User: How can a small protein cover a helical surface where greasy side chains lie among charged and polar ones? It has to bury the former without stranding the latter. The target is a DUF86 domain-containing protein from Desulfosporosinus, and the binder is a 63-residue minibinder.

Target sequence: MVNRTKVERQLELIKEYLEFLQEIQTLPEDEFSATKRNFHSAERCLQLVIECLINIGNHIISDQSLRAPKDYADIFKVLAENCILLTEDALTLKQMVQFRNRLVHVYWDIEPKVLWQIIREELGDIERCARNLAKYAQNH

Starting binder: SPFSLFFIYALFGSGKSLEEKRKEFKEEVRDILDDIGIYSEEKLDEMFDELKEKYKRLKEENQ

Predicted structure:
């Protein structure tokens, strides 16, 4: 049985971070790039959303006694191997983890315009992946 | 396209050589896409070159 309380807390955090990022989506590129507070807050929220997805994946693996992942990206490969995630979703989540790892472990002075483009184009995938993980956790 | 901007910017924004980026790309795709059966070395090279061109266009749009 998946630990619903911890997963529900992570999903609540994802919702809060996505609501902020969705407000950022409404900004013109030049306004986003000119406002350091928006840029830094958006970068942090994006990192935290990905970490919440990692935490949910780890909880599912632990609660279902699945194969121990080698690293964070391997979490979503384990979930796909067990038919918990579609291969497409696992690919997307692995790419999010790789992005987060480079943001956290290597100084990466990401350009504000690049971050703005990611926020405009990739929130749908985050929302879908979070929804599918939530659906699994609620039914198992 | 199965490749998000997360992947494109993480791969091409690094300081690794082009040869190292190609190798990394192939390892990631081979690992994941084996389940859908659509790759060969030639196909992987084509996919990498397409992503490289997309990265160049994205960089131009950001200037």
């Amino acid at each position: 049985m998946v630990n619903r309380t911890k997963v529900e807390r992570q999903l609540e955090l994802i919702k809060e971070y996505l609501e902020f990022l969705q407000e950022i989506q409404t900004l013109p590129e030049d306004e986003f790039s000119a406002t350091k507070r928006n840029f830094h807050s958006a970068e942090r929220c994006l990192q935290l959303v990905i970490e919440c997805l990692i935490n949910i994946g780890n909880h599912i693996i632990s609660d279902q006694s699945l194969r121990a992942p080698k690293d964070y990206a391997d979490i979503f490969k384990v979930l796909a191997e067990n038919c918990i995630l579609l291969t497409e979703d696992a690919l997307t989540l692995k790419q999010m983890v790789q992005f987060r790892n480079r943001l956290v472990h290597v100084y990466w002075d990401i350009e504000p315009k690049v971050l703005w483009q990611i926020i405009r184009e990739e929130l749908g995938d985050i929302e879908r992946c979070a929804r599918n993980l939530a659906k699994y956790a609620q039914n198992h | 396209s199965p490749f998000s901007l997360f992947f494109i910017y993480a791969l091409f924004g690094s300081g690794k050589s082009l040869e190292e980026k190609r190798k990394e790309f192939k390892e990631e795709v081979r690992d994941i896409l084996d389940d859908i059966g659509i790759y060969s070395e030639e196909k992987l090279d084509e996919m990498f070159d397409e992503l490289k061109e997309k990265y160049k266009r994205l960089k131009e749009e950001n200037q």

Expert: Each round mutates the binder's running best and is compared with it. All structures and binding effects here are predictions, as none of these binders has been made or assayed.

User: Binder Leu5, in helix 1, lies against target Gln117, Ile118, Glu121 and Glu122. Does p.Leu5Tyr compromise binding relative to the start?

Expert: Yes, predicted binding is weaker. Tyrosine keeps both glutamates but loses Gln117 and Ile118, and binder Tyr9 loses its hydrogen bond to Gln117. The ring probably fits less well than leucine.

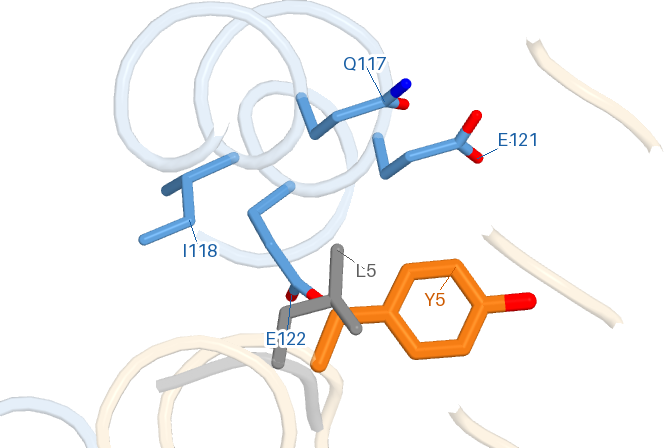
The p.Leu5Tyr site, with the old side chain gray, the new one orange, and target Gln117, Ile118, Glu121 and Glu122 blue. Each close-up shows one of several predicted models, with close polar atoms joined by dashes; the description keeps to bonds found in a majority of the models.

User: Binder Ser4 hydrogen-bonds to target Gln95, while Ala10 meets target Phe99 and Arg102. Before I order p.Ser4Ala with p.Ala10Asp, does the pair hurt binding?

Expert: Yes, predicted binding suffers greatly, and no reliable pose emerges. Removing a hydroxyl or placing charge beside Phe99 could each be responsible.

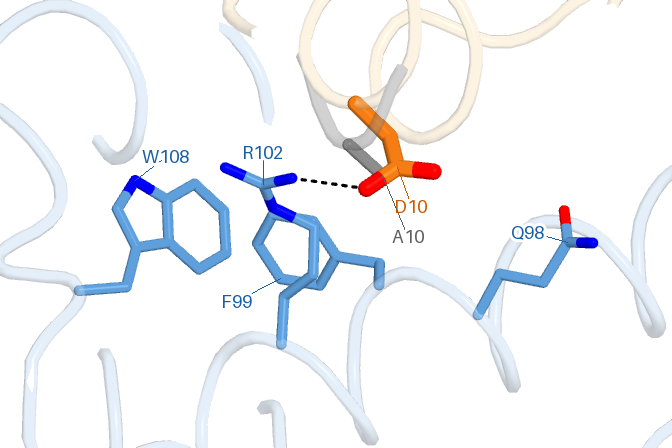
The p.Ala10Asp site beside target Gln98, Phe99, Arg102 and Trp108.

User: Binder Phe6 nestles among target Leu46, Gln95, Met96, Phe99, Ile118, Glu122 and Ile126. Does p.Phe6Tyr hurt binding?

Expert: Yes, modelled binding drops. Tyrosine hydrogen-bonds to the Glu122 backbone but loses Gln95 and Ile126. This largely nonpolar pocket seems to accommodate a hydroxyl poorly.

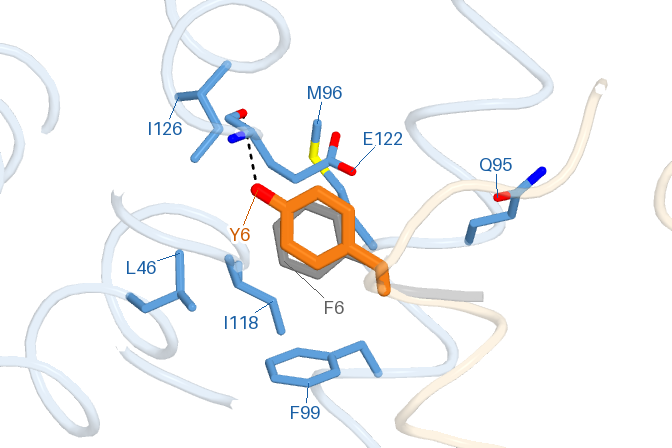
The p.Phe6Tyr site among target Leu46, Met96, Phe99, Ile118, Glu122 and Ile126.

User: Binder Phe7 rests on target Gln95, and Asp31 grazes target Lys94. Is the variant with p.Phe7Asp and p.Asp31Ala stronger or weaker?

Expert: Far weaker in prediction, with no dependable pose. Losing the ring's cover over Gln95 may matter, but the two effects cannot be separated.

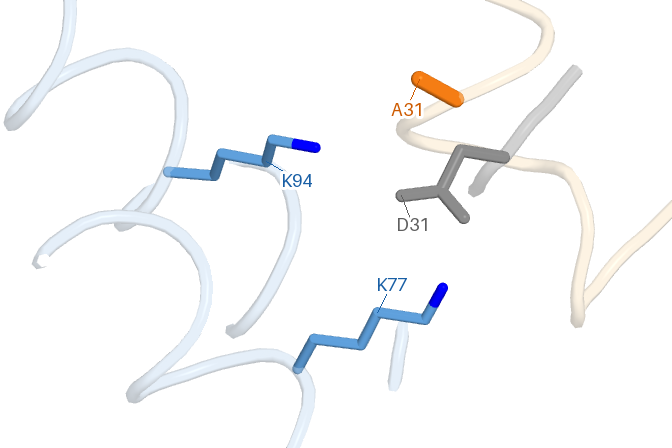
The p.Asp31Ala site near target Lys77 and Lys94.

User: In the binder's opening loop, Phe3 brushes target Gln95 and Ser4 hydrogen-bonds to it. Explain whether p.Phe3Gln with p.Ser4Thr gains or loses affinity.

Expert: It loses much of its predicted affinity, and its placement is uncertain. Removing a ring or adding a branched side chain might reshape the entry into helix 1.

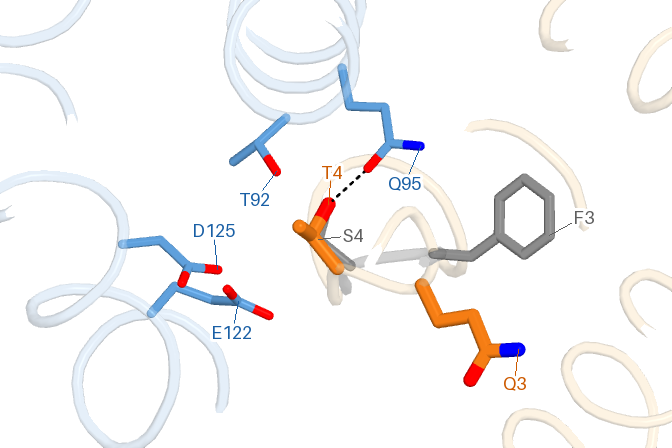
The p.Phe3Gln and p.Ser4Thr sites with target Thr92, Gln95, Glu122 and Asp125.

User: Binder Leu5 reaches target Ile118 and its neighbours, while Asp31 skims target Lys94. Does p.Leu5Val with p.Asp31Asn compromise binding?

Expert: Yes, severely, according to the prediction, which settles on no clear pose. Valine is shorter and less suited to helices, though the lost charge at position 31 could also contribute.

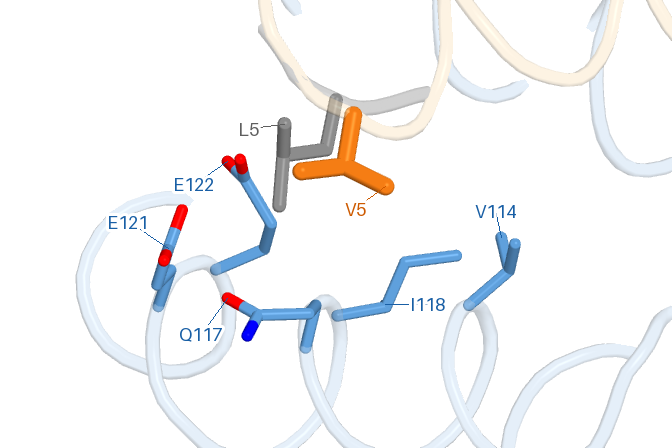
The p.Leu5Val site beside target Val114, Gln117, Ile118, Glu121 and Glu122.

User: Binder Leu58, in helix 3, only just reaches target Gln117. Before p.Leu58Ser goes on the order sheet, does it hurt?

Expert: Yes, computed binding suffers. Serine grazes target Lys113 and Gln117, and despite new polar contacts elsewhere, binder Leu5 loses its packing against target Gln117 and Ile118. Leu58 may support helix 1 indirectly.

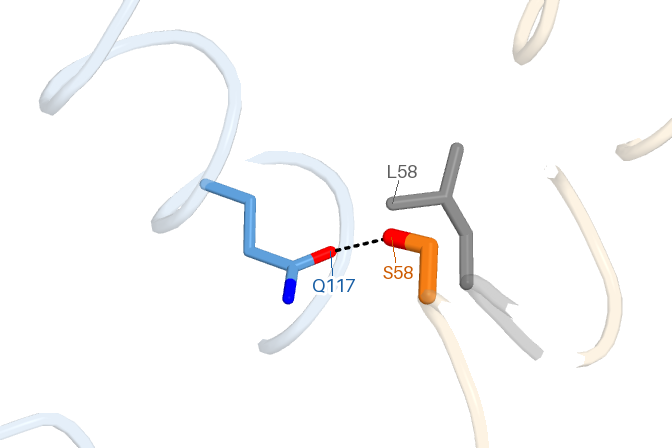
The p.Leu58Ser site near target Gln117.

User: Binder Ser14, in a loop, brushes target Arg102, and Glu28, in helix 2, hydrogen-bonds to target Gln98. Does p.Ser14Gly with p.Glu28Phe hurt binding?

Expert: No, it is predicted to help, and the pair becomes the running best. Gly14 still brushes Arg102, while Phe28 spreads over target Leu91, Lys94, Gln95 and Gln98. That packing plausibly outweighs a lost salt bridge between binder Glu24 and Arg102, although this round isolates neither mutation.

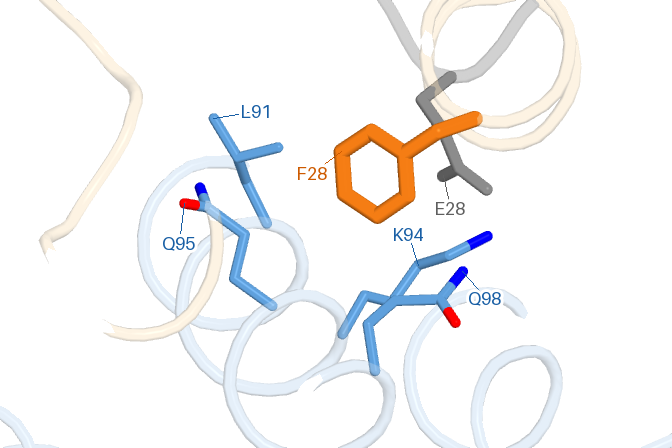
The p.Glu28Phe site with target Leu91, Lys94, Gln95 and Gln98.

User: Binder Ile32 sits against target Leu91 and Lys94. Is p.Ile32Phe stronger or weaker than the running best?

Expert: Neither, it is predicted to be about on par, so isoleucine stays. The ring adds target Ala90, but binder Asp34 loses a salt bridge to target Lys77, perhaps cancelling the gain.

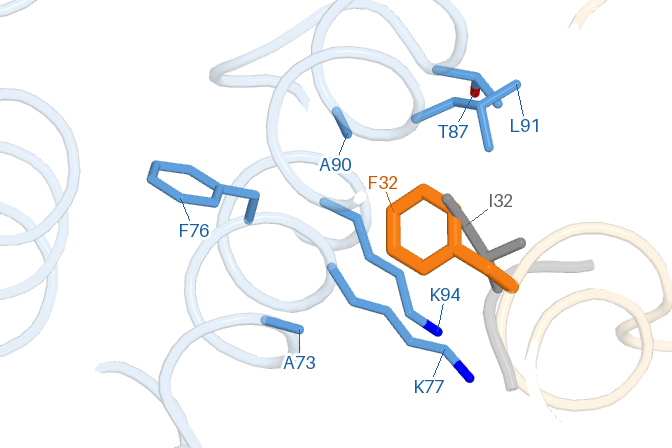
The p.Ile32Phe site near target Lys77, Ala90, Leu91 and Lys94.

User: The binder's terminal Gln63 hardly contacts target Lys113. Does p.Gln63Tyr gain or lose affinity?

Expert: Neither; predicted affinity is conserved, and glutamine stays. Tyrosine finds no lasting partner, probably because the chain end is mobile.

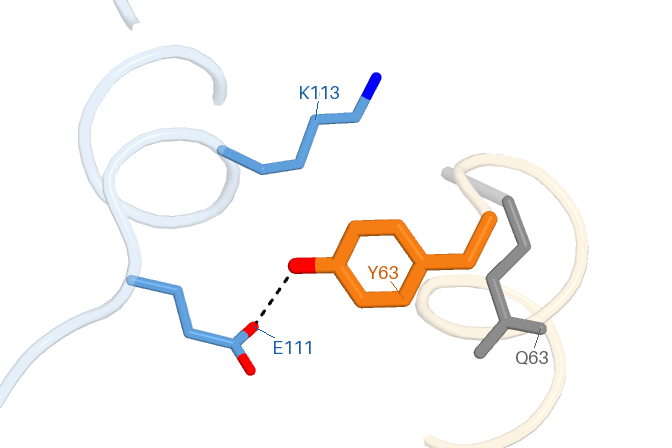
The p.Gln63Tyr site near target Glu111 and Lys113.

User: Binder Phe7 covers target Gln95, and Asp31 now forms salt bridges with target Lys70 and Lys94, plus a backbone hydrogen bond with Lys77. Does p.Phe7His with p.Asp31Thr compromise binding?

Expert: Yes, predicted binding falls sharply, leaving no trustworthy pose. A more polar ring, the loss of an acid among lysines, or both could explain it.

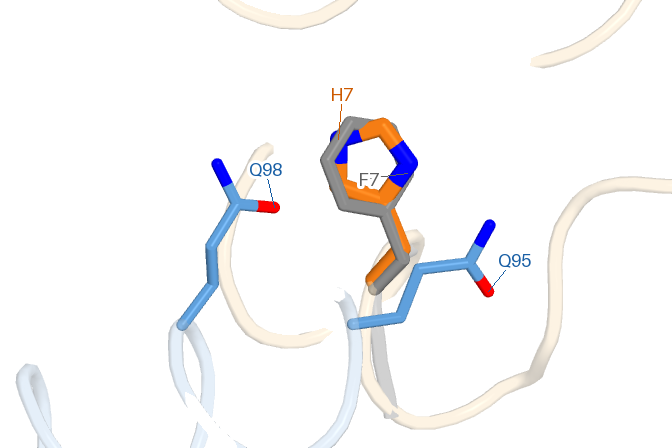
The p.Phe7His site beside target Gln95 and Gln98.

User: Binder Gly14 makes only glancing contact with target Arg102. Before I order p.Gly14Ile, does it hurt?

Expert: No, it is essentially neutral in prediction, and glycine stays. Isoleucine lies against target Arg102, Val106 and Trp108. The binder's Glu24 salt bridge returns while its Asp34 bridge goes, and the added packing brings no evident benefit.

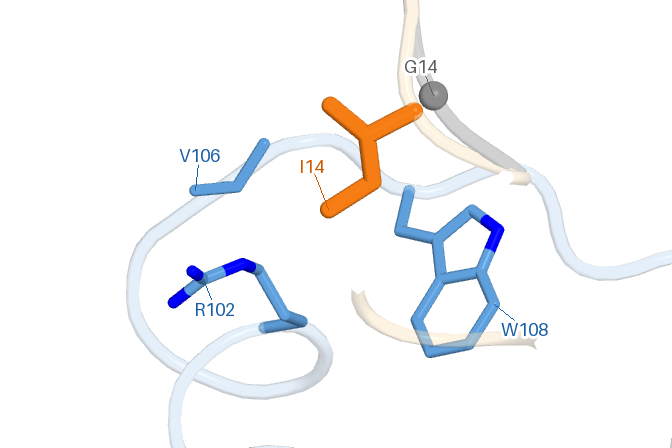
The p.Gly14Ile site with target Arg102, Val106 and Trp108.

User: Binder Phe6 fills the pocket around target Met96, and Phe28 covers the patch around target Lys94. Does p.Phe6Asn with p.Phe28Asp hurt binding?

Expert: Yes, modelled binding is much weaker. Asn6 hydrogen-bonds to target Gln117, Glu121 and Glu122 instead of filling the pocket, while Asp28 touches target Gln98 and pairs with Arg102. These polar links apparently cannot replace two packed rings.

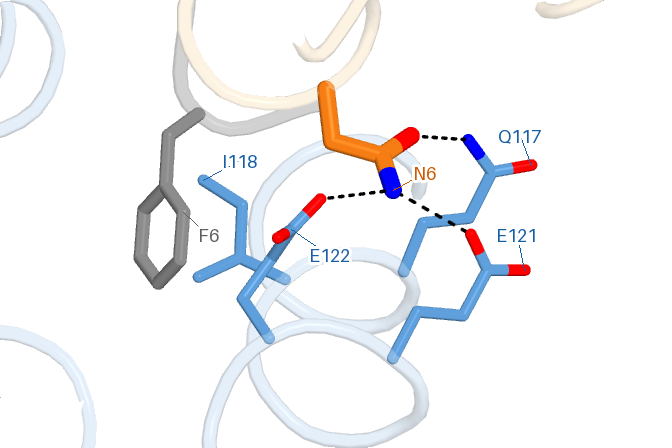
The p.Phe6Asn site with target Gln117, Ile118, Glu121 and Glu122, the old binder overlaid on the new pose.

User: Binder Phe28 contacts target Leu91, Lys94, Gln95 and Gln98. Is p.Phe28Val alone stronger or weaker?

Expert: Weaker, by prediction. Valine keeps only Gln98, which suggests that being nonpolar is not enough and that the ring's reach matters.

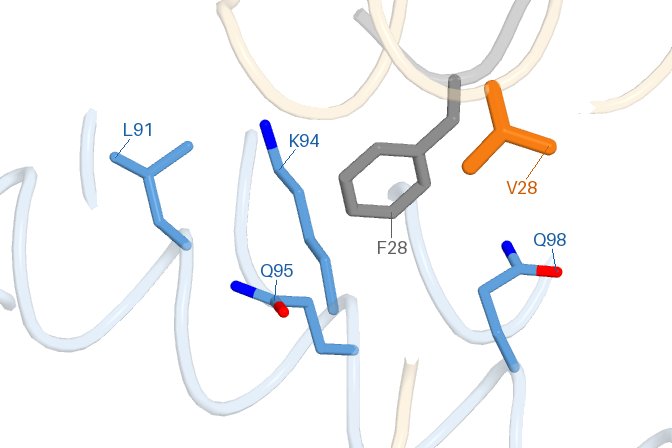
The p.Phe28Val site with target Leu91, Lys94, Gln95 and Gln98.

User: Binder Pro2 makes a backbone hydrogen bond to target Gln95. Binder Tyr9 lies against target Trp108, Val114 and Ile118 and hydrogen-bonds to Gln117. Explain whether p.Pro2Trp with p.Tyr9Val gains or loses affinity.

Expert: It is expected to lose a great deal, and no convincing pose appears. Tryptophan may disturb the loop, or valine may be too short to bridge tyrosine's partners.

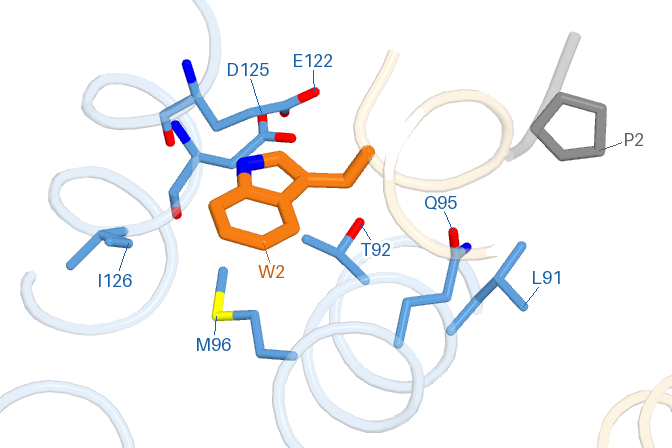
The p.Pro2Trp site near target Leu91, Thr92, Gln95 and Met96, the variant overlaid on the earlier design's pose.

User: Binder Tyr9 has those same partners, and Ile32 meets target Leu91 and Lys94. Does p.Tyr9Met with p.Ile32Leu compromise binding?

Expert: Yes, computed binding declines. Met9 touches target Phe99, Trp108 and Val114 but gives up Ile118 and the Gln117 hydrogen bond, while Leu32 loses Lys94. Either loss could be the cause.

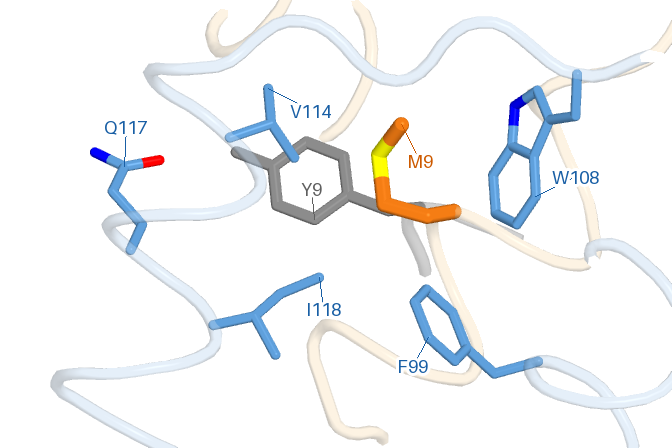
The p.Tyr9Met site among target Phe99, Trp108, Val114, Gln117 and Ile118.

User: Binder Ala10 touches target Phe99, with a backbone hydrogen bond to Arg102, and binder Phe28 spans the target's Leu91 to Gln98 patch. Before I order p.Ala10Glu with p.Phe28Asp, does the pair hurt?

Expert: Yes, predicted binding suffers badly. Glu10 lies against Phe99 and Arg102, Asp28 scarcely reaches Gln98, and binder Phe6 and Tyr9 lose target Ile126 and Trp108 respectively. Besides the lost ring, a bulkier residue at position 10 may nudge helix 1 aside.

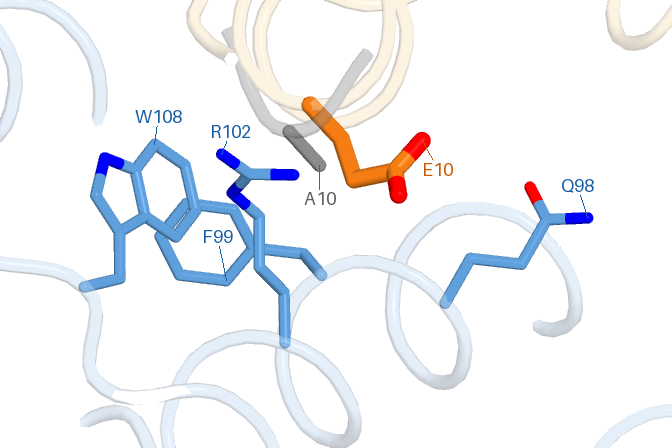
The p.Ala10Glu site beside target Gln98, Phe99, Arg102 and Trp108.

User: Binder Ser4 hydrogen-bonds to target Gln95 through both backbone and side chain. Does p.Ser4Asn hurt binding?

Expert: No, it helps predicted binding and joins the running best. Asparagine keeps the backbone bond and trades the side-chain bond for packing against target Gln95 and Glu122. Its extra reach probably lets it touch both while remaining polar.

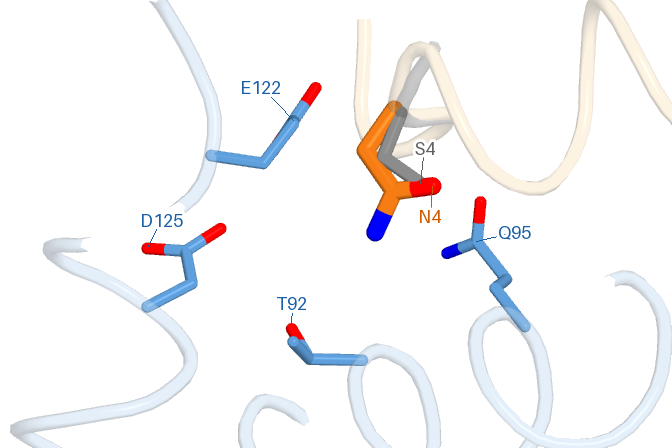
The p.Ser4Asn site with target Thr92, Gln95, Glu122 and Asp125.

User: Binder Phe3 only brushes target Gln95. Is p.Phe3His stronger or weaker than the running best?

Expert: Far weaker in prediction, with no reliable placement. So slight a contact does not explain this; the phenyl ring may help organize the binder itself.

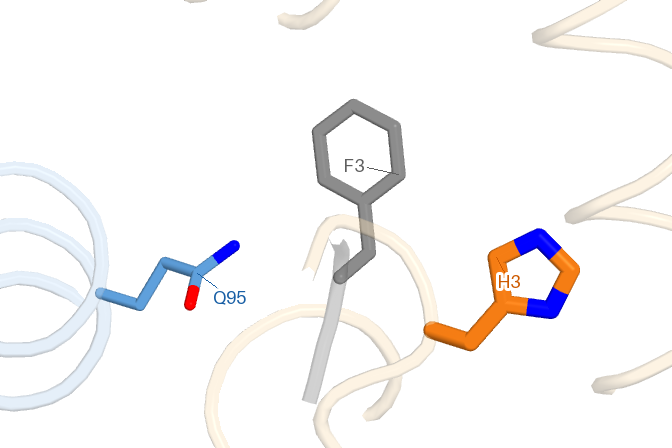
The p.Phe3His site near target Gln95.

User: Which design comes out best overall?

Expert: The one carrying p.Ser4Asn, p.Ser14Gly and p.Glu28Phe. It is predicted to bind far better than the start, with a confidently modelled interface.

Final binder: SPFNLFFIYALFGGGKSLEEKRKEFKEFVRDILDDIGIYSEEKLDEMFDELKEKYKRLKEENQ

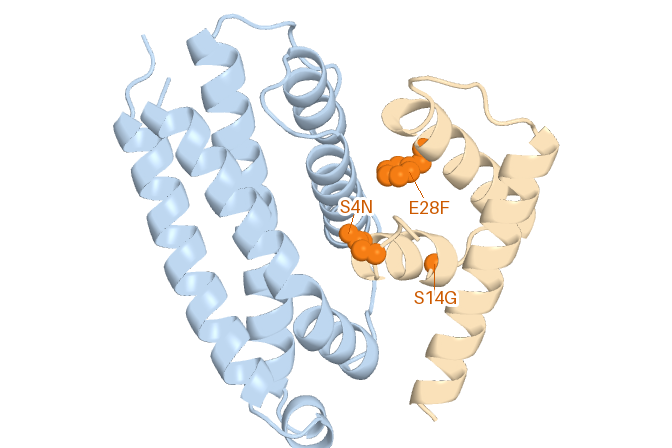
The final complex, with the target pale blue, the binder pale orange, and side chains that differ from the start as orange spheres.

User: What does this target want from a binder?

Expert: The predictions favor a nonpolar face on binder helix 1. That means Phe6 in the pocket lined by target Leu46, Met96, Phe99 and Ile126, Leu5 against target Ile118, and Tyr9 combining packing with a hydrogen bond to target Gln117. On helix 2, they favor a broad ring at position 28, lying across target Lys94, Gln95 and Gln98. In the opening loop, they favor Phe3 and Asn4, with backbone hydrogen bonds to target Gln95.

Binder Pro2, Phe7, Ala10 and Asp31 seem worth keeping, though the evidence comes only from paired mutations. Positions 14, 32 and 63 tolerate the larger residues tried, without gain. The predictions argue against polar groups at position 6, short side chains at 28, serine in place of binder Leu58 and, less certainly, acids at 7 or 10.